# Swaps in a minibinder against PaaI

The target is the phenylacetate-CoA oxygenase subunit PaaI from a Flavobacteriales bacterium.

Target sequence: MDKNLLNYTIRLGDNCLVLGQRMSMWCSNGPTLEEDIALANISLDLFGQATAFYSFAEEIDNKNTADDIAFKRDANKFSNYLIVELDNTNFGFTIVRNFFFDCFQFLFYERLKKSDCKNLSDIAYKSIKEVKYHLRHSTNWLIRLGDGTDQSNRKVQNALNEIWKYTDELFELDDLDQLMISNGVGVDSSVFKSEWKNLVDKALVEAKLKIPQNTKMIFGGKKGKHTSSFSELISEMQYIPRKYPDAKW

Starting binder sequence: MIKIRVDKSNRKNSREYVHFILQIYLHFLENGNYEGADILEDSLDDFFYKPFIKLYEKVKKDE

Folding the sequences together gives this model.
Amino acid sequence: MDKNLLNYTIRLGDNCLVLGQRMSMWCSNGPTLEEDIALANISLDLFGQATAFYSFAEEIDNKNTADDIAFKRDANKFSNYLIVELDNTNFGFTIVRNFFFDCFQFLFYERLKKSDCKNLSDIAYKSIKEVKYHLRHSTNWLIRLGDGTDQSNRKVQNALNEIWKYTDELFELDDLDQLMISNGVGVDSSVFKSEWKNLVDKALVEAKLKIPQNTKMIFGGKKGKHTSSFSELISEMQYIPRKYPDAKW
Amino acid sequence: MIKIRVDKSNRKNSREYVHFILQIYLHFLENGNYEGADILEDSLDDFFYKPFIKLYEKVKKDE
């Protein structure tokens, strides 16, 4: 059993699951029914991606099922980036959080498609189509909200100022990343940080938004150190599956 | 475009995926978004609908 590939695969799934959970809790807070449905579709896309990663993790582990990985792990066993777990505050906050991650995930999947691990490359080939839509959706809303009224701009600028400190973690490489990169399996996110910044800067100019200066960046999600709201998020996600563990159909 | 697309490729791992579907459905109901809940329910084929409704009935029974 390849423990490093297992842990890497679960980490990739954790990012999708956690963001999917955040989106599912917000799919009645869009500005219209059409946007509520769009948010639900994005959530289901992310849940599907998590399921694909966890199904591959189940094959590697041959002990824990994808269901066990999703629903039976305590919060401190999740290794997602902090940015994907940030609590929904308002629609603009949700859009900015998703936008920064969508830019990253698109570039990440573009490279994961080339992984020497067939299962991971196949997941990336399928999933990048969904992420392209997610990125277009978040980019269009970012511009609409930022280049809207002065009030709309201030709200989304405030959200950006709070979220920006979580973006450097996306490009941090730990020992697991380094090992998986050296094996031809993993993606070196540090090599596309400038490309990510270019995508971000283009959208921010059009949205009339600015990156805050002198930001102290925050890390720790990959080490299982989460924000104060994370345990509640995990408990809510796992409530029904844990209450009905033997539901059969 | 007022449609929810439930990806049939998730049939292999349907147990956790059905829980996610139900979670979204319950969220719609809890927030009074009954049209969203109806759209979601109407999007389910028999493969997903049967376990979805069975799980939902268990949840409602315990209320």
């Amino acid at each position: 059993m390849d423990k490093n590939l297992l842990n890497y695969t679960i980490r990739l799934g954790d990012n999708c699951l956690v963001l999917g959970q955040r989106m599912s809790m917000w799919c009645s807070n869009g500005p219209t029914l059409e946007e509520d449905i769009a948010l639900a579709n994005i959530s289901l896309d992310l849940f599907g991606q998590a399921t694909a990663f966890y199904s591959f993790a189940e094959e590697i582990d041959n002990k824990n099922t994808a269901d066990d990985i999703a629903f039976k792990r305590d919060a401190n066993k999740f290794s997602n980036y902090l940015i994907v777990e940030l609590d929904n505050t308002n629609f603009g906050f949700t859009i900015v959080r998703n936008f920064f991650f969508d830019c990253f995930q698109f570039l990440f999947y573009e490279r994961l498609k080339k992984s020497d691990c067939k299962n991971l490359s196949d997941i990336a080939y399928k999933s990048i189509k969904e992420v392209k839509y997610h990125l277009r959706h978040s980019t269009n809303w970012l511009i609409r909200l930022g280049d809207g009224t002065d009030q709309s701009n201030r709200k989304v600028q405030n959200a950006l100022n709070e979220i920006w400190k979580y973006t450097d973690e996306l490009f941090e490489l730990d020992d697991l990343d380094q090992l998986m990169i050296s094996n031809g399996v993993g993606v070196d996110s540090s090599v596309f940080k400038s490309e990510w910044k270019n995508l971000v800067d283009k959208a921010l100019v059009e949205a009339k938004l600015k990156i805050p200066q002198n930001t102290k960046m925050i890390f720790g999600g990959k080490k299982g150190k989460h924000t104060s709201s994370f345990s509640e998020l995990i408990s809510e996600m796992q409530y029904i599956p844990r209450k009905y563990p033997d539901a059969k159909w | 475009m007022i449609k929810i697309r439930v990806d049939k490729s998730n049939r292999k791992n349907s147990r956790e995926y059905v829980h996610f579907i139900l979670q979204i459905y319950l969220h719609f109901l809890e927030n009074g978004n009954y049209e969203g809940a109806d759209i979601l329910e109407d999007s389910l084929d028999d493969f997903f609908y049967k376990p979805f409704i069975k799980l939902y009935e268990k949840v409602k029974k315990d209320e």

All structures and binding effects described here are computed predictions, and none has been measured.

## Round 1: N33M/K54L

Binder N33, in a loop, hydrogen-bonds to target D36, while K54 in helix 4 only grazes target K248 and W249. With both swapped, predicted affinity is far lower, and the starting design remains the parent sequence. The variant cannot be placed reliably on the target. Methionine cannot replace the asparagine's hydrogen bond, which may matter, but either swap could be responsible.

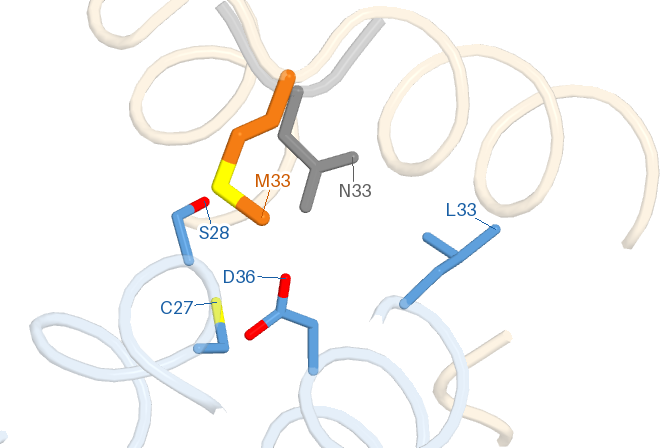
N33M laid onto the earlier design's pose, with the old side chain gray, the new one orange, and target C27, S28, L33 and D36 blue. In every panel, a dashed line is a polar contact in that particular model; the text counts only contacts that most of the models share.

## Round 2: R5A/Q23S

The backbone of binder loop residue R5 hydrogen-bonds to target N41, and Q23 in helix 2 hydrogen-bonds to target Q21 and S24. Predicted affinity is lower, so the pair is dropped. Both shorter residues make only faint contact, and binder D7 and S9 lose their bonds to target K126. The thinner polar network is a plausible cause, though the swaps cannot be separated.

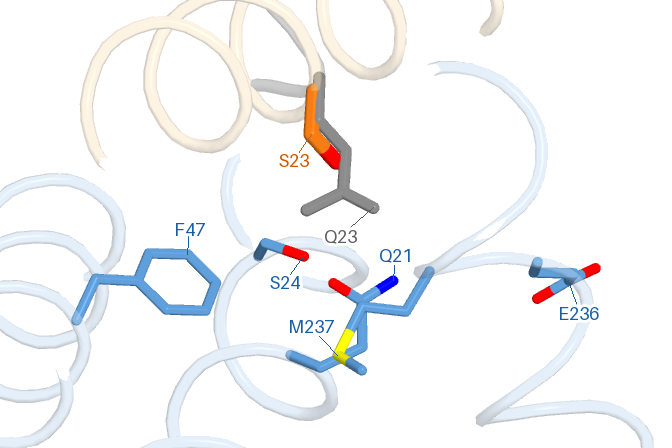
Q23S with target Q21, S24, F47, E236 and M237.

## Round 3: D62N

Near the end of helix 4, binder D62 rests against target Y244 and hydrogen-bonds to it. Predicted affinity is about the same with asparagine, and the parent sequence stays. N62 keeps the packing without the hydrogen bond, suggesting that neither that bond nor the charge contributes much.

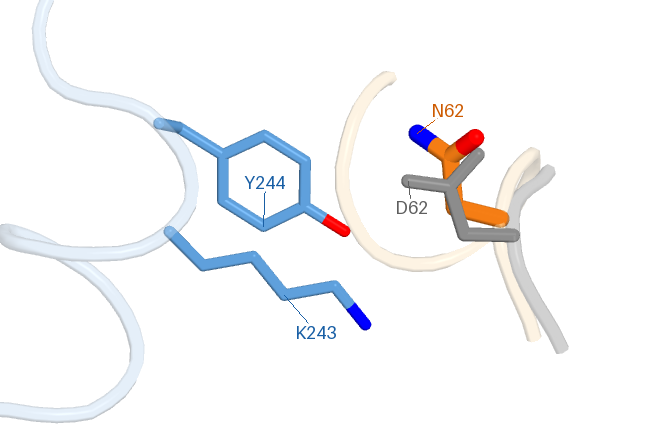
D62N beside target K243 and Y244.

## Round 4: I4L/F20L

Binder I4, in the opening loop, touches target I37, and F20 in helix 2 lies against target L17, F47 and F71. The two leucines leave predicted affinity essentially unchanged and are not kept. L4 additionally reaches target A40, N41 and L44, while L20 retains the phenylalanine's partners. Both sites seem to tolerate another hydrophobic shape, although opposing effects could be cancelling.

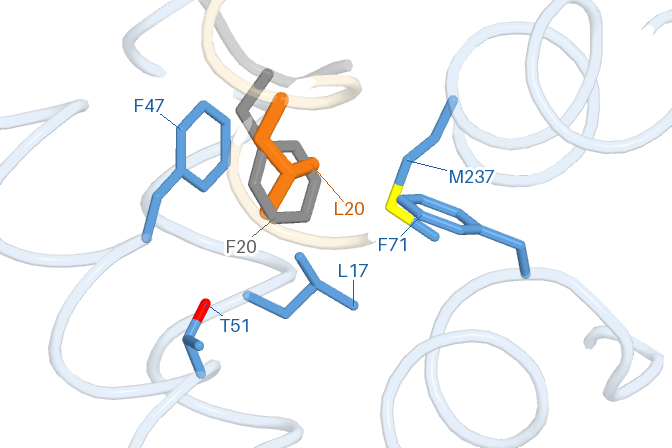
F20L among target L17, F47, T51, F71 and M237.

## Round 5: I24S

Binder I24, in helix 2, packs against target S24 and L44. With serine here, predicted affinity is much lower, and the swap is discarded. The new residue merely brushes target S24 and C27, and binder H27 loses its hydrogen bond to the backbone of target M25. A small polar side chain probably leaves a gap where isoleucine buries nonpolar surface.

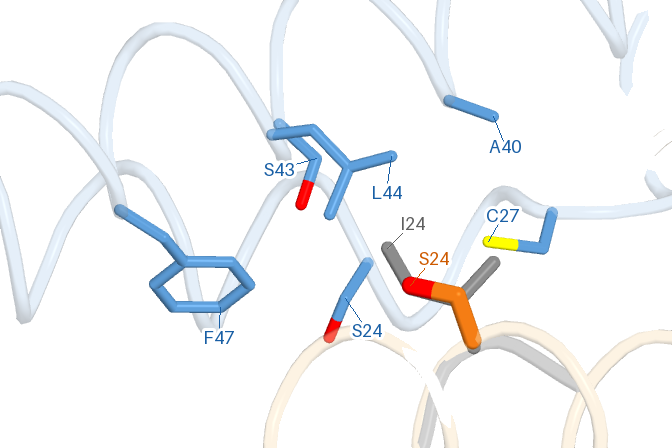
I24S with target S24, C27, A40, S43, L44 and F47.

## Round 6: R5I

Binder R5 meets target N41 through a backbone hydrogen bond. Isoleucine makes no appreciable difference to predicted affinity, so the parent sequence keeps arginine. I5 forms the same bond, which fits a contact that needs a well-placed main chain more than a particular side chain.

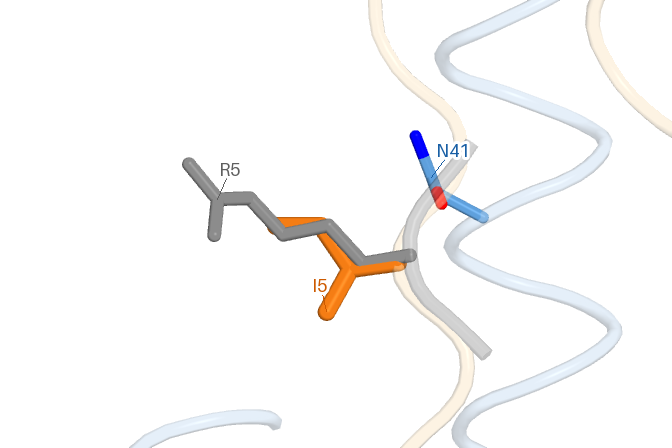
R5I next to target N41.

## Round 7: E16M/H19F

Both binder positions are in helix 2. E16 touches target T51, A66 and F71, with its negative charge close to target D67, and H19 lies against target F71, I240 and P241. Predicted affinity is higher, and this variant becomes the parent sequence.

M16 keeps the old packing and extends it to target Y54, D67 and A70, while F19 adds target W249. Methionine removes the charge repulsion, and both new side chains suit a largely nonpolar, aromatic surface. These effects likely help, but each swap's share is unknown.

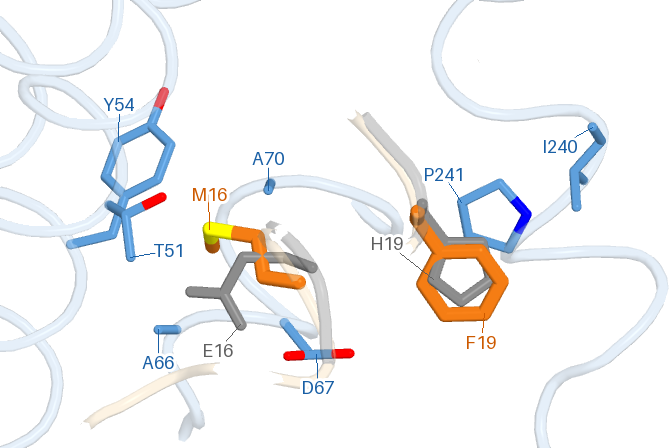
E16M/H19F with target T51, Y54, A66, D67, A70, I240 and P241.

## Round 8: F20M

In the new parent sequence, binder F20 still contacts target L17, F47 and F71. Predicted affinity holds about level with methionine, which is not adopted. M20 keeps target F47 and F71 and trades L17 for M237. Together with round 4, this suggests the site needs hydrophobic bulk but not necessarily a ring.

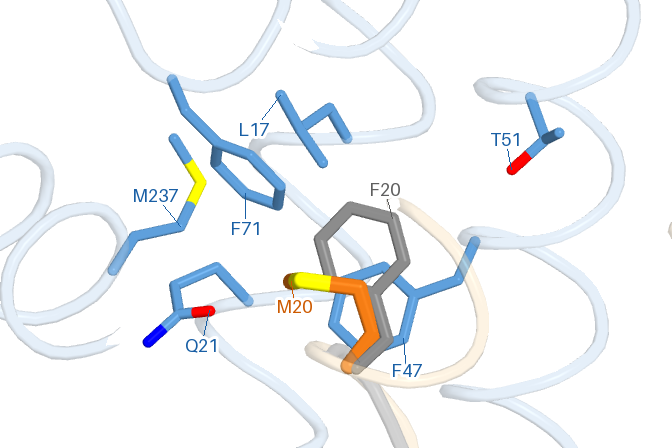
F20M among target L17, Q21, F47, T51, F71 and M237.

## Round 9: N10T

Binder N10, in helix 1, makes only slight contact with target G48 and T51. Threonine gives higher predicted affinity and joins the parent sequence. T10 packs against target T51, perhaps helped by its methyl group. Nearby, binder D7 now touches target G48, N13 hydrogen-bonds to target E58, and M16 reaches target A50, so the whole segment may be seated more closely.

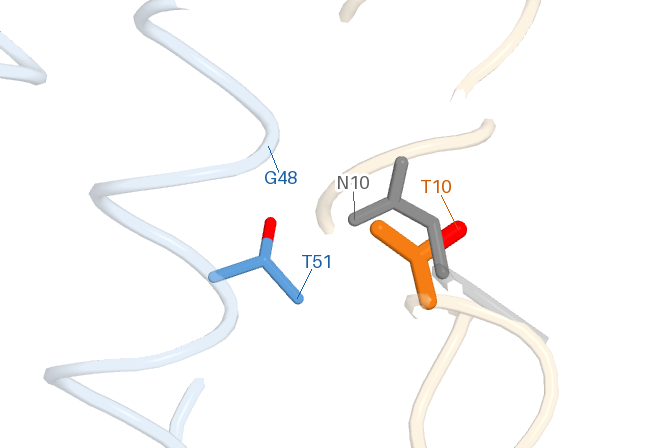
N10T facing target G48 and T51.

## Round 10: V18P/L55Q

Binder V18 in helix 2 leans on target W249, and L55 in helix 4 barely reaches target A247. Predicted affinity is far lower for this pair, which is set aside. P18 has no stable target contact, and binder N13 loses its hydrogen bonds to target S55 and E58. Q55 does touch target W249 and bond to the backbone of target K248. Proline lacks the amide hydrogen a helix relies on and may distort helix 2, though losing the leucine could also hurt.

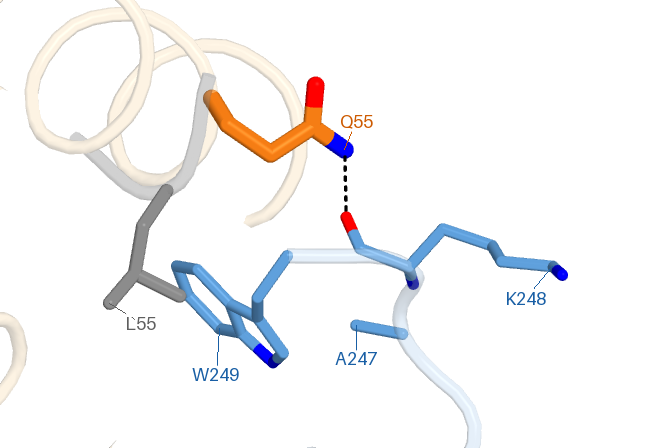
L55Q near target A247, K248 and W249.

## Round 11: K58R

Binder K58, in helix 4, lies along target Y244. The arginine variant has much the same predicted affinity and is not carried forward. R58 keeps that contact and adds a salt bridge to target D246. A charge pair at this edge may gain little over interacting with water.

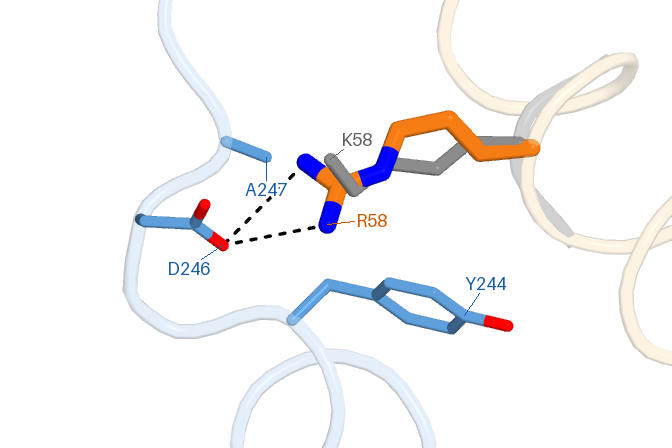
K58R with target Y244, D246 and A247.

## Round 12: R15P

Early in helix 2, binder R15 packs against target D67 and W249, forms a salt bridge with D67, and hydrogen-bonds to the backbone of target P245 and A247. Predicted affinity is lower with proline, so arginine stays. P15 preserves the packing but none of those polar bonds. Their loss is the likely cause, possibly compounded by proline's rigid backbone.

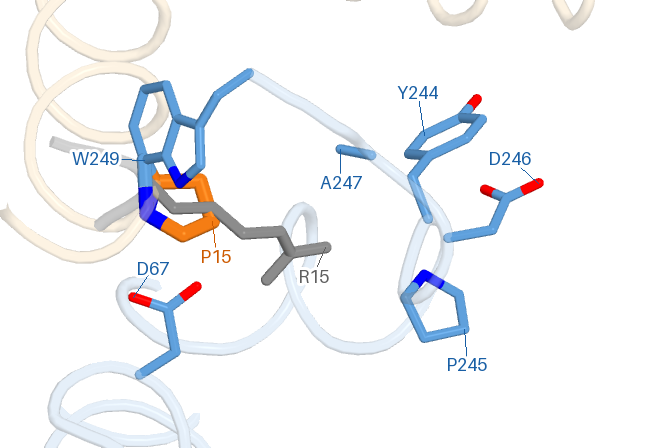
R15P with target D67, Y244, P245, D246, A247 and W249.

## Round 13: R15P/H27R

Binder R15 links target D67 to the target's C-terminal loop. Farther along helix 2, H27 touches target S24 and M25 and makes a backbone hydrogen bond to target S28. Swapping both leaves predicted affinity much lower, and the parent sequence stands.

P15 again lacks the polar bonds. R27 bonds to the backbone of target S24 and pairs with target E236, but the S28 bond disappears, as does binder I24's contact with target F47. The drop exceeds that of R15P alone, suggesting that arginine fits position 27 poorly in this background despite its salt bridge.

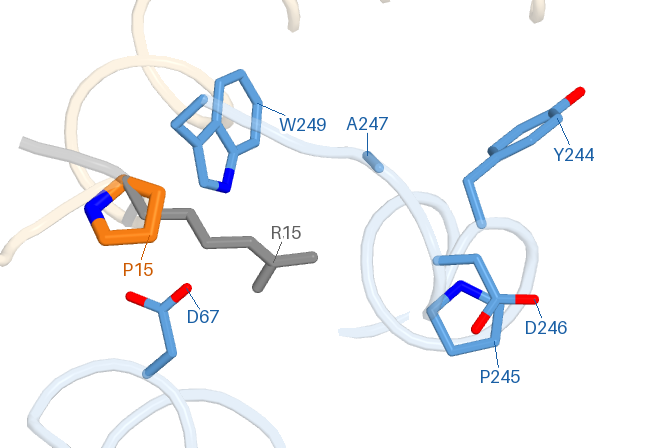
R15P, from the R15P/H27R variant, with target D67, Y244, P245, D246, A247 and W249.

## Round 14: S14E

Binder S14, at the start of helix 2, only skims target W249. Glutamate results in lower predicted affinity and is not retained. E14 gains a hydrogen bond to W249, yet the contacts that binder D7, N13 and M16 acquired in round 9 vanish. The larger, charged residue may unsettle that segment, but its own contacts do not explain the decline.

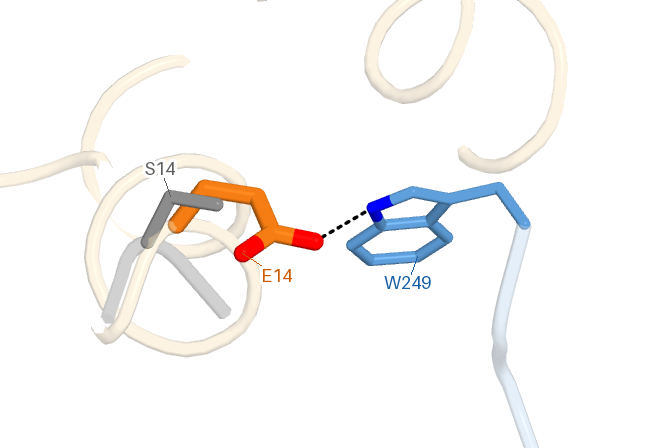
S14E beside target W249.

## Round 15: R15P/F20M

Binder R15 makes its polar bonds to target D67, P245 and A247, while F20 now packs against target L17, F47, F71 and M237. Predicted affinity is lower, and neither swap is kept. P15 loses those bonds, and M20 gives up target L17. The result resembles R15P alone, and F20M was neutral in an earlier parent sequence, so proline probably accounts for the decline.

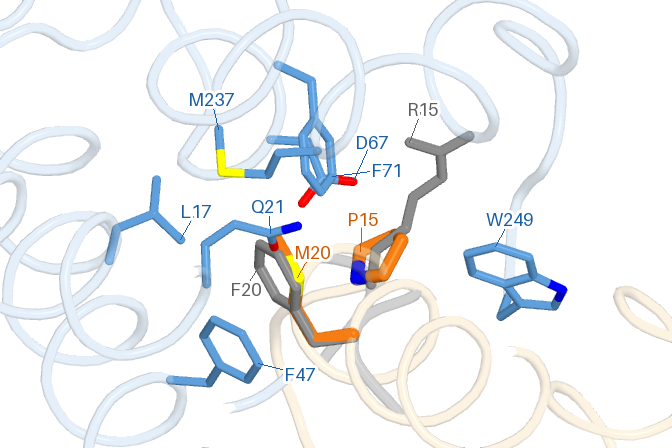
R15P/F20M with target L17, Q21, F47, D67, F71, M237 and W249.

## The resulting design

The best design is the round 9 variant, carrying N10T/E16M/H19F. Its predicted affinity is far higher than the starting design's, and its interface is modelled with confidence.

Final binder sequence: MIKIRVDKSTRKNSRMYVFFILQIYLHFLENGNYEGADILEDSLDDFFYKPFIKLYEKVKKDE

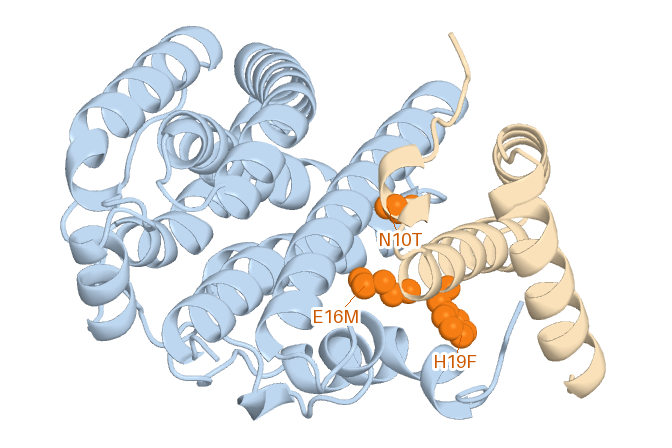
The whole final complex, with the target pale blue, the binder pale orange, and side chains that differ from the start as orange spheres.

## What this target wants from a binder

The predictions favor a hydrophobic face on binder helix 2. M16 and F19, supported as a pair, cover the target surface around Y54, F71 and I240. Position 20 takes phenylalanine, methionine or, tested alongside I4L, leucine against target F47 and F71. Position 24 appears to need nonpolar bulk against target L44, as isoleucine provides.

Around that core, the predictions favor threonine at binder position 10 against target T51, and arginine at 15 to reach target D67 and the backbone of P245 and A247. Binder Q23 and N33 are worth keeping, though each was changed only in a pair. Positions 5, 58 and 62 look more forgiving, accepting isoleucine, arginine and asparagine respectively.

The modelled results argue against serine at binder position 24, glutamate at 14 and proline at 15, and probably against proline at 18, arginine at 27 and an acid at 16 beside target D67. An added salt bridge or hydrogen bond does not by itself raise predicted affinity here, and the favored swaps are those that extend nonpolar packing while sparing the main polar anchors.